A histidine, the first of an adjacent pair on a strand, lay among the nonpolar side chains and short loops of the site examined here. The target was a bacterial protein annotated as ammonia monooxygenase, possibly a single domain of it, and the binder was a nanobody (VHH). All structures and effects on binding came from computational prediction, and none was measured in a laboratory.

Target sequence: MSKLLRIENNDGDTVGYMYFCPGCKSHHAPYIRPYKSPNGASWDFNGNEVKPTFSPSILTRVERSDGKLMVCHSFVTDGNIQYLDDCTHKLAGQTVPIPESD

Starting nanobody sequence: DVQLVESGGGLVQPGGSLRLSCVASGFTLSSGAMGWVRQAPGKGLEWVSEISRDGNTAYADSVKGRFAISRDNAKNTLYLQMNRLKPEDTAVYYCARGESVRHVPEFAGQGTQVTVSS

In silico complex, binder last:
Amino acid sequence: MSKLLRIENNDGDTVGYMYFCPGCKSHHAPYIRPYKSPNGASWDFNGNEVKPTFSPSILTRVERSDGKLMVCHSFVTDGNIQYLDDCTHKLAGQTVPIPESD
Amino acid sequence: DVQLVESGGGLVQPGGSLRLSCVASGFTLSSGAMGWVRQAPGKGLEWVSEISRDGNTAYADSVKGRFAISRDNAKNTLYLQMNRLKPEDTAVYYCARGESVRHVPEFAGQGTQVTVSS
Repeated sequence: MSKLLRIENNDGDTVGYMYFCPGCKSHHAPYIRPYKSPNGASWDFNGNEVKPTFSPSILTRVERSDGKLMVCHSFVTDGNIQYLDDCTHKLAGQTVPIPESD
Repeated sequence: DVQLVESGGGLVQPGGSLRLSCVASGFTLSSGAMGWVRQAPGKGLEWVSEISRDGNTAYADSVKGRFAISRDNAKNTLYLQMNRLKPEDTAVYYCARGESVRHVPEFAGQGTQVTVSS
């Protein structure tokens, strides 16, 4: 049972992690330093896969078909997702643990 | 709401075939690159396949020639046709979206289990 899914490159390096977000009912996948997303985004990771902390906040924005934005914006600290008030889903402003995967 | 929902997984014998589907809700599939990633038991996530905005396809070496990714824009649905399945294809398969899903997806669904066992 694990909160994080490890993402590896062909050399066996961990380049990021994937975790399930109950607010979005989807997974988010921060890249970890020194690896960067195509847009240059990268997160510091505390090295603790049981109680992960990523810094800075994780922001996902998806333009919906109706032209509105879906926003998920959170801090992941000590294995918990602390949703900010600008989230567009029902868990905005709440803190929940990252669910463990089967 | 914006969602990706995978389906079509199941138990299949080696040499068999499955077709995975991923229905996108709330956004248009062709607005970005789409793809499939998978996690085998005890392993990290592995990129499987990608289809670009322009319809160009790419595959991991381990599945090339056996898997085919496609997209039906009218149904807002992504597919993965999996042929000649092997036990090492056993994994949870995730539908994913991003600027490129080849390395790390930005957004992925809940996953669908594929088990290849005799």

Residues were numbered sequentially along each chain, not by an antibody scheme. Each variant was made from the current lead and compared with it. The first lead was the starting design, which could not be placed reliably on the target.

The first variant changed binder phenylalanine 107 to asparagine, at a position whose contacts could not yet be assigned. Predicted binding was reduced. The variant also lacked a dependable pose, so no structural explanation was available.

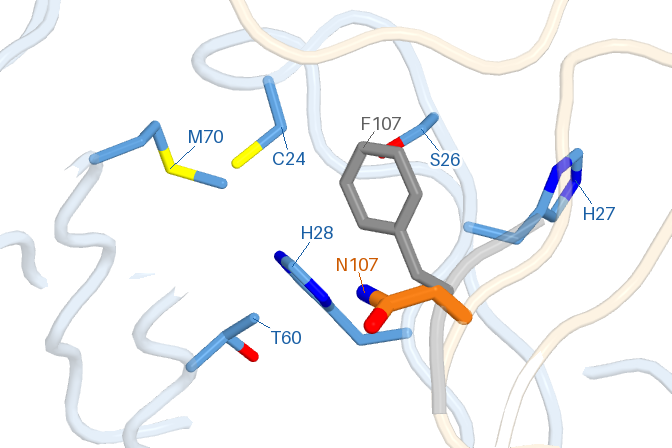
Phenylalanine 107 to asparagine, with the old side chain in gray, the new one in orange, and target residues including Ser26, His28 and Met70 in blue. Throughout, dashed lines are the polar contacts of just the one model drawn; a bond that most other predictions lack is treated as absent in the text.

Binder glycine 26, likewise without assignable contacts, was mutated to alanine. This variant outperformed the start in silico and became the current lead. It adopted a defined pose, with a hydrogen bond between the backbones of Ala26 and target Ser65. Alanine is less flexible than glycine and may have steadied the backbone in a suitable shape.

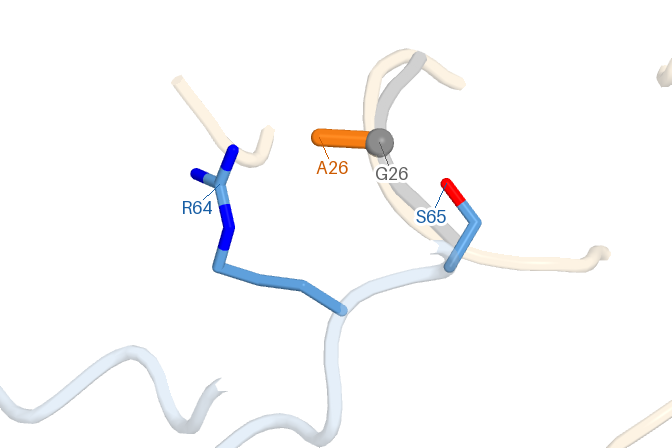
Glycine 26 to alanine, beside target Arg64 and Ser65.

Mutating binder valine 104 to alanine shortened a side chain that rested against target Ile7, Val15, Ala29 and Tyr31. Predicted binding was essentially unchanged, and valine was retained. Ala104 contacted target Tyr31 and Pro38, and binder Ala108 reached target Met18. Losses elsewhere may have offset these gains: binder Leu45 and Tyr94 left target Ile7 and Met18, respectively, and binder Glu99 lost its hydrogen bond to target Asn39.

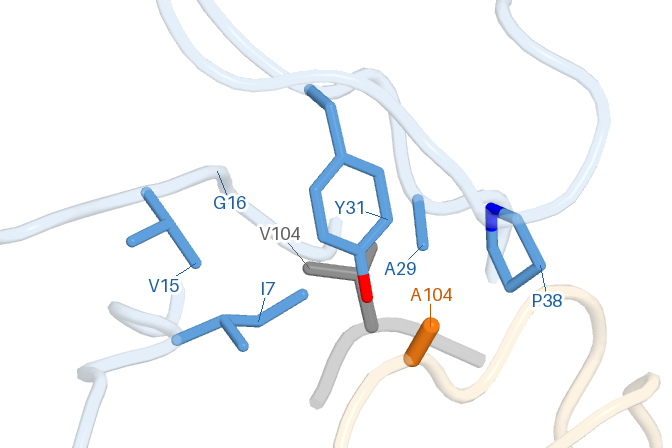
Valine 104 to alanine, with target Ile7, Val15, Ala29, Tyr31 and Pro38.

In the current lead, binder phenylalanine 107 lay against target Ser26 and His28. Its mutation to valine was predicted to weaken binding. The nanobody no longer had a well-defined placement, suggesting that a short, branched side chain could not stand in for the broad aromatic ring.

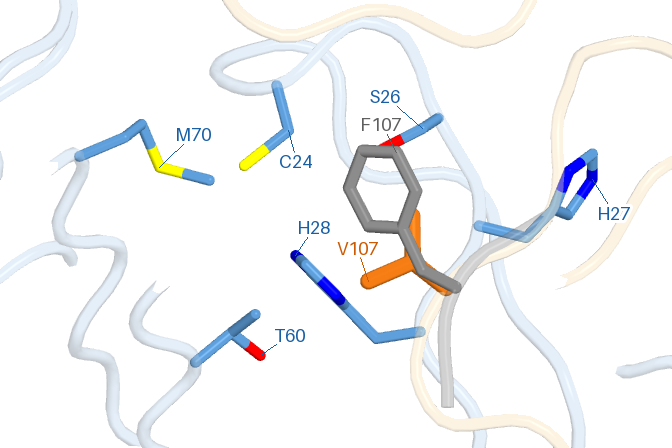
Phenylalanine 107 to valine, near target Ser26, His27, His28 and Thr60.

Binder valine 104 to glycine removed the side chain that touched target Ile7, Val15, Ala29 and Tyr31. Predicted affinity rose sharply, and the variant became the current lead. Gly104 only grazed target Tyr31 and Pro38, and the bond from binder Glu99 to target Asn39 was lost. However, neighboring binder Pro105 now packed against target Ile7 and Met18 and made a backbone hydrogen bond to Tyr31. Since alanine had brought no such benefit, glycine's backbone freedom probably helped the loop settle onto the target.

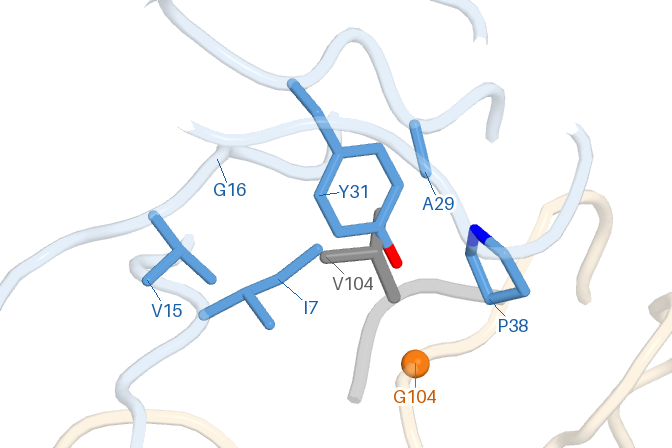
Valine 104 to glycine, with target Ile7, Val15, Ala29, Tyr31 and Pro38.

Binder phenylalanine 107, now touching target Ser26, His28 and Thr60, was changed to proline. The variant underperformed by a wide margin in silico. It had no reliable pose, plausibly because proline both removed the aromatic surface and constrained the backbone.

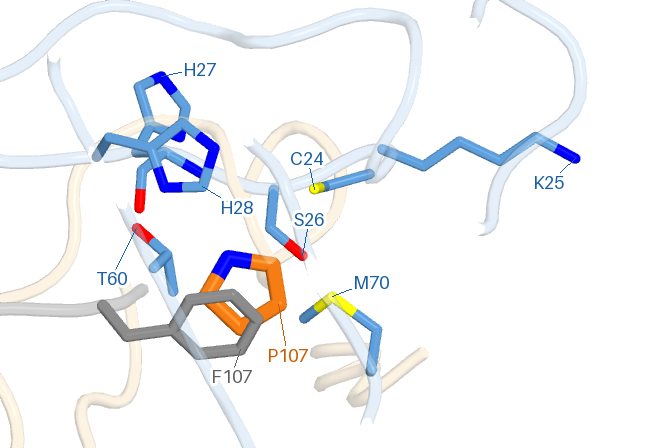
Phenylalanine 107 to proline, overlaid on the current lead's pose near target Ser26, His28 and Thr60.

Binder serine 100 to glycine altered a residue that only brushed target Pro38. Predicted binding was greatly reduced. Gly100 made the same marginal contact, so the contacts did not explain the result. Serine may have helped maintain the shape of the binder's own loop.

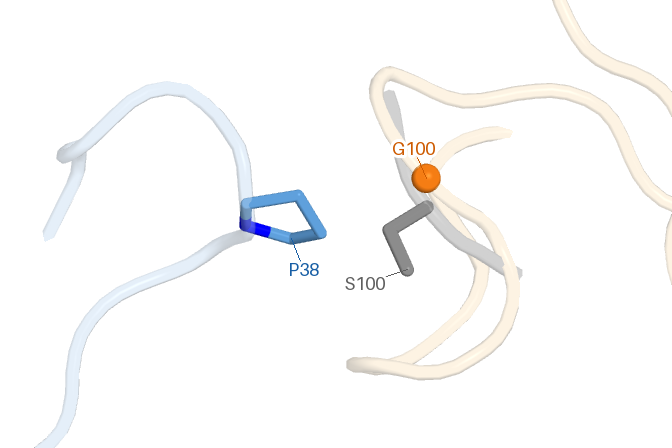
Serine 100 to glycine, beside target Pro38.

Binder glutamate 106, which lay against target Pro38 and Asn39 and hydrogen-bonded to the latter, was mutated to glutamine. Predicted affinity fell steeply. Gln106 made only glancing contact with target His27, His28, Ala29 and Asn39. The binder loop also shifted: Pro105 lost its contact with target Ile7, the backbone bond to target Tyr31 passed from Pro105 to His103 and Gly104, and Ser100 replaced Glu99 against target Pro38. Because glutamine is close to glutamate in size, the charged carboxylate was probably what had held this arrangement.

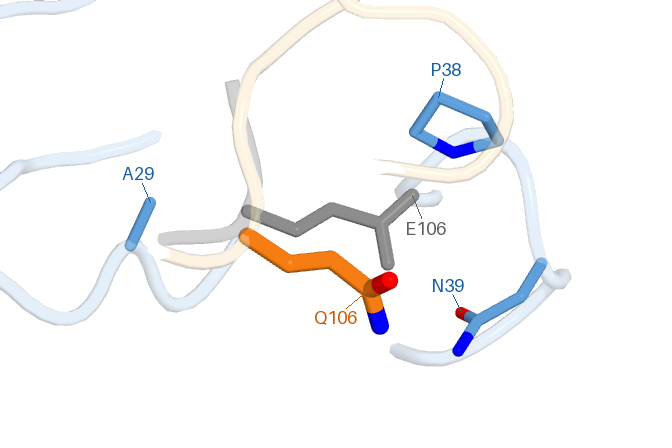
Glutamate 106 to glutamine, with target Ala29, Pro38 and Asn39.

Binder glutamate 106 to methionine replaced the same partner of target Pro38 and Asn39 with a nonpolar chain. This mutation was predicted to weaken binding severely. Met106 scarcely reached the target, binder Glu99 left target Pro38, and binder Pro105 came away from target Ile7 and Met18. Both uncharged replacements thus lost the bond to Asn39, which may have helped position the loop in this lead.

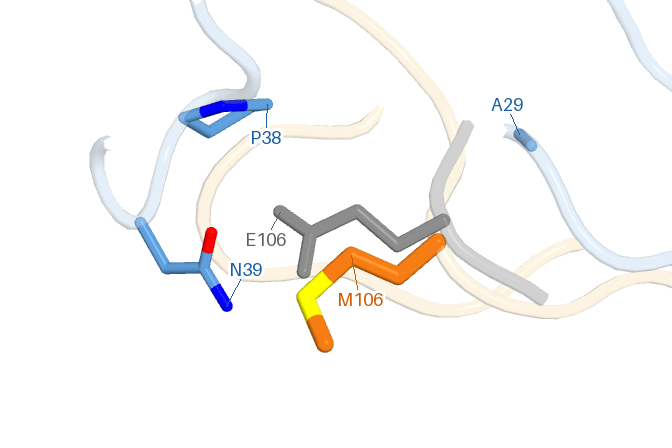
Glutamate 106 to methionine, with target Ala29, Pro38 and Asn39.

The next variant combined two binder mutations, alanine 58 to glutamine and proline 105 to isoleucine. Ala58 had no consistent target contact, whereas Pro105 touched target Ile7 and Met18 and bonded through its backbone to Tyr31. Predicted binding was improved, and both mutations were carried into the current lead.

Gln58 also made no lasting contact. Ile105 sat against target Met18 and Ala29 and kept the bond to Tyr31, while binder Phe107 gained contact with target Val62. Binder Glu99 lost its contact with target Pro38, and binder Glu106 lost both its packing and its hydrogen bond with target Asn39. Isoleucine plausibly suited the nonpolar patch, but neither mutation was tested alone, so neither could be given the credit.

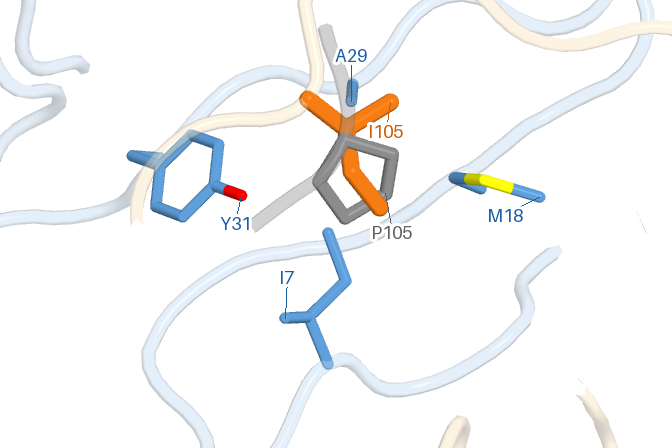
Proline 105 to isoleucine, among target Ile7, Met18, Ala29 and Tyr31.

Binder glycine 104, in faint contact with target Tyr31 and Pro38, was changed to aspartate. Predicted affinity stayed about level, and glycine was kept. Asp104 lay against target Ser37 and Pro38 and hydrogen-bonded to Ser37 and the backbone of Gly40. Binder His103 gained a backbone bond to target Tyr35 and contact with Pro38, but binder Ile105 separated from target Met18. The new polar interactions may have merely compensated for the lost packing and backbone freedom.

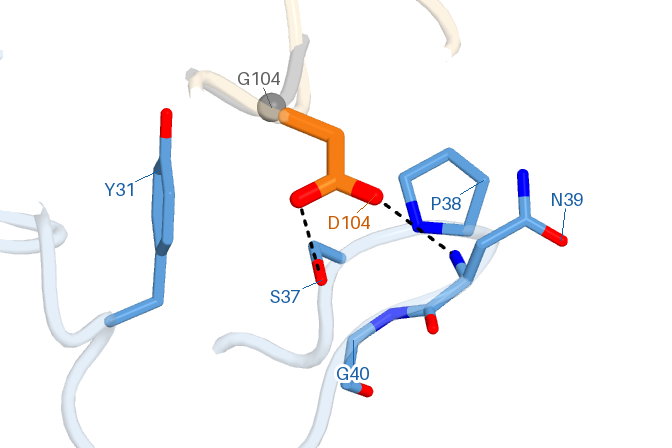
Glycine 104 to aspartate, with target Tyr31, Ser37, Pro38 and Gly40.

Binder alanine 26 to tyrosine placed a large ring on the residue whose backbone paired with target Ser65. The variant performed on a par with the current lead in silico and was not adopted. Tyr26 preserved that pairing, added another backbone bond to Ser65 and leaned on target Arg64. The extra contacts apparently contributed little.

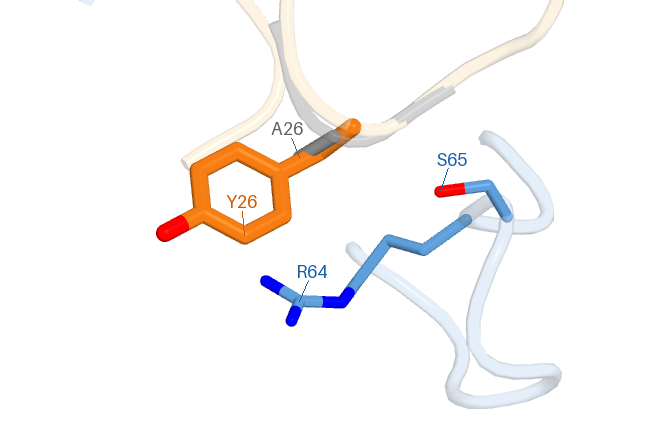
Alanine 26 to tyrosine, beside target Arg64 and Ser65.

Binder phenylalanine 107, which rested on target Val62 in this lead, was mutated to tyrosine. Predicted affinity fell. Tyr107 hydrogen-bonded to target Ser26 and contacted Ser26, His28 and Met70 instead of Val62. Accommodating the hydroxyl may have drawn the ring out of a more favorable nonpolar setting.

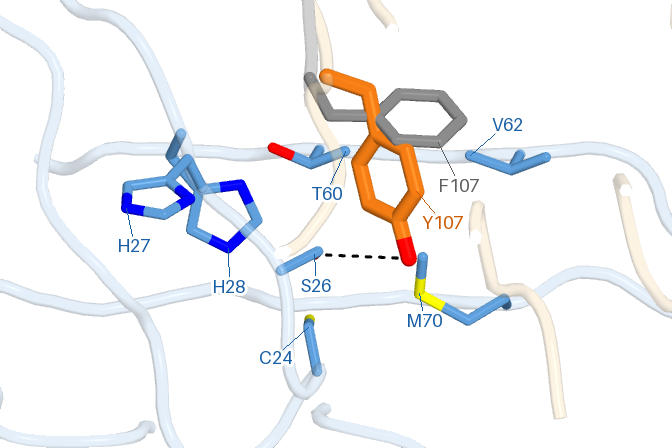
Phenylalanine 107 to tyrosine, with target Ser26, His28, Val62 and Met70.

Binder glycine 104 to tyrosine added an aromatic ring where the loop only skimmed target Tyr31 and Pro38. The variant underperformed the current lead in silico. Although Tyr104 packed against target Tyr31, Ser37 and Pro38, it lacked aspartate's hydrogen bonds, and packing alone probably did not repay the loss of glycine's flexibility.

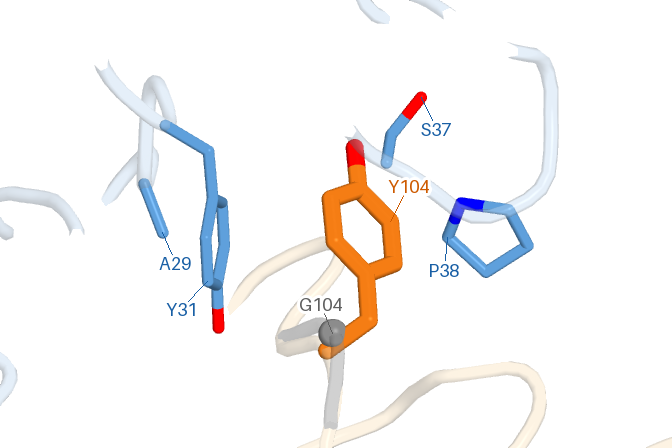
Glycine 104 to tyrosine, near target Ala29, Tyr31, Ser37 and Pro38.

Mutating binder phenylalanine 107 to histidine exchanged the ring on target Val62 for a smaller, polar one. Predicted binding was much reduced. His107 still touched Val62, and binder Phe27 gained a backbone hydrogen bond to target Ser65, so the contacts alone did not account for the drop. Taken with the other replacements, the result suggested a preference for a large, wholly nonpolar ring.

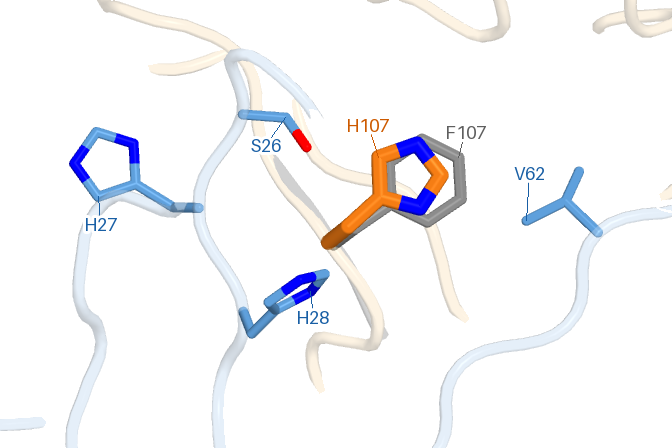
Phenylalanine 107 to histidine, with target Ser26, His27, His28 and Val62.

Binder alanine 26, bonded through its backbone to target Ser65, was changed to lysine. Predicted binding showed no clear change, and alanine remained. Lys26 kept the backbone bond while bringing its positive charge near that of target Arg64. The flexibility of both side chains may have limited any repulsion.

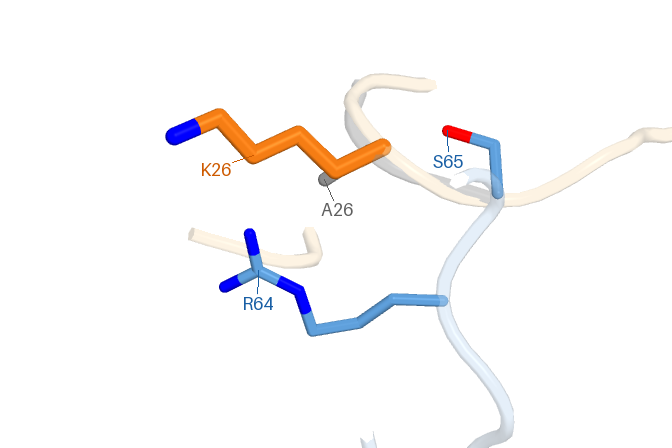
Alanine 26 to lysine, beside target Arg64 and Ser65.

Binder alanine 26 to asparagine put a short amide on the same backbone partner of target Ser65. The mutation was predicted to weaken binding. Asn26 retained the original bond and added another from its backbone to Ser65, leaving the decline unexplained by contacts. Asparagine, like glycine, readily adopts backbone conformations that are less favorable for alanine, tyrosine and lysine, which might have unsettled this segment.

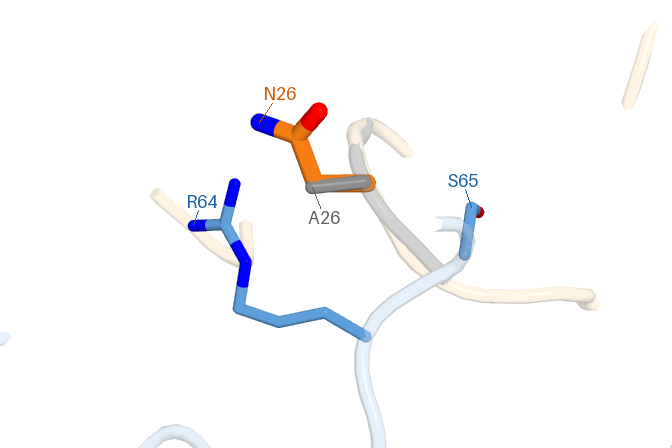
Alanine 26 to asparagine, beside target Arg64 and Ser65.

The best design overall combined glycine 26 to alanine, alanine 58 to glutamine, valine 104 to glycine and proline 105 to isoleucine. It far outperformed the start in silico, and its interface was predicted with confidence.

Final nanobody sequence: DVQLVESGGGLVQPGGSLRLSCVASAFTLSSGAMGWVRQAPGKGLEWVSEISRDGNTQYADSVKGRFAISRDNAKNTLYLQMNRLKPEDTAVYYCARGESVRHGIEFAGQGTQVTVSS

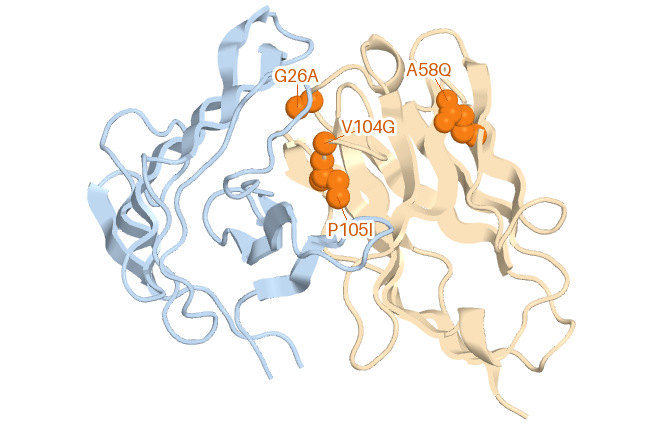
The final complex, with the target in pale blue, the binder in pale orange and the side chains that differ from the start as orange spheres.

Overall, the predictions favored a binder that covered the nonpolar side chains of the target's strands and secured them with backbone hydrogen bonds. Target Met18 was surrounded by binder Leu45, Tyr94, Ile105 and Ala108, and target Val62 by binder Val2, Phe27 and Phe107. Binder Gln39, Leu45 and Tyr94 covered target Leu5, while binder Gln110 lay on target Phe20. The backbones of binder Ala26, Leu45 and Ile105 bonded to target Ser65, Arg6 and Tyr31, respectively, and those of binder Ala108 and Gly109 to target His27.

Among the binder positions varied, the predictions favored phenylalanine at 107, glycine or aspartate at 104, and alanine at 26, where tyrosine and lysine did about as well. Nonpolar isoleucine at 105 was favored in combination with glutamine at 58. Serine at 100 and glutamate at 106 were preferred to their replacements, although both were tested only before that paired change. The predictions argued against smaller or more polar residues at 107, valine, alanine or tyrosine at 104, glycine or asparagine at 26, glycine at 100, and uncharged substitutes at 106. Added contacts or hydrogen bonds did not by themselves raise predicted affinity.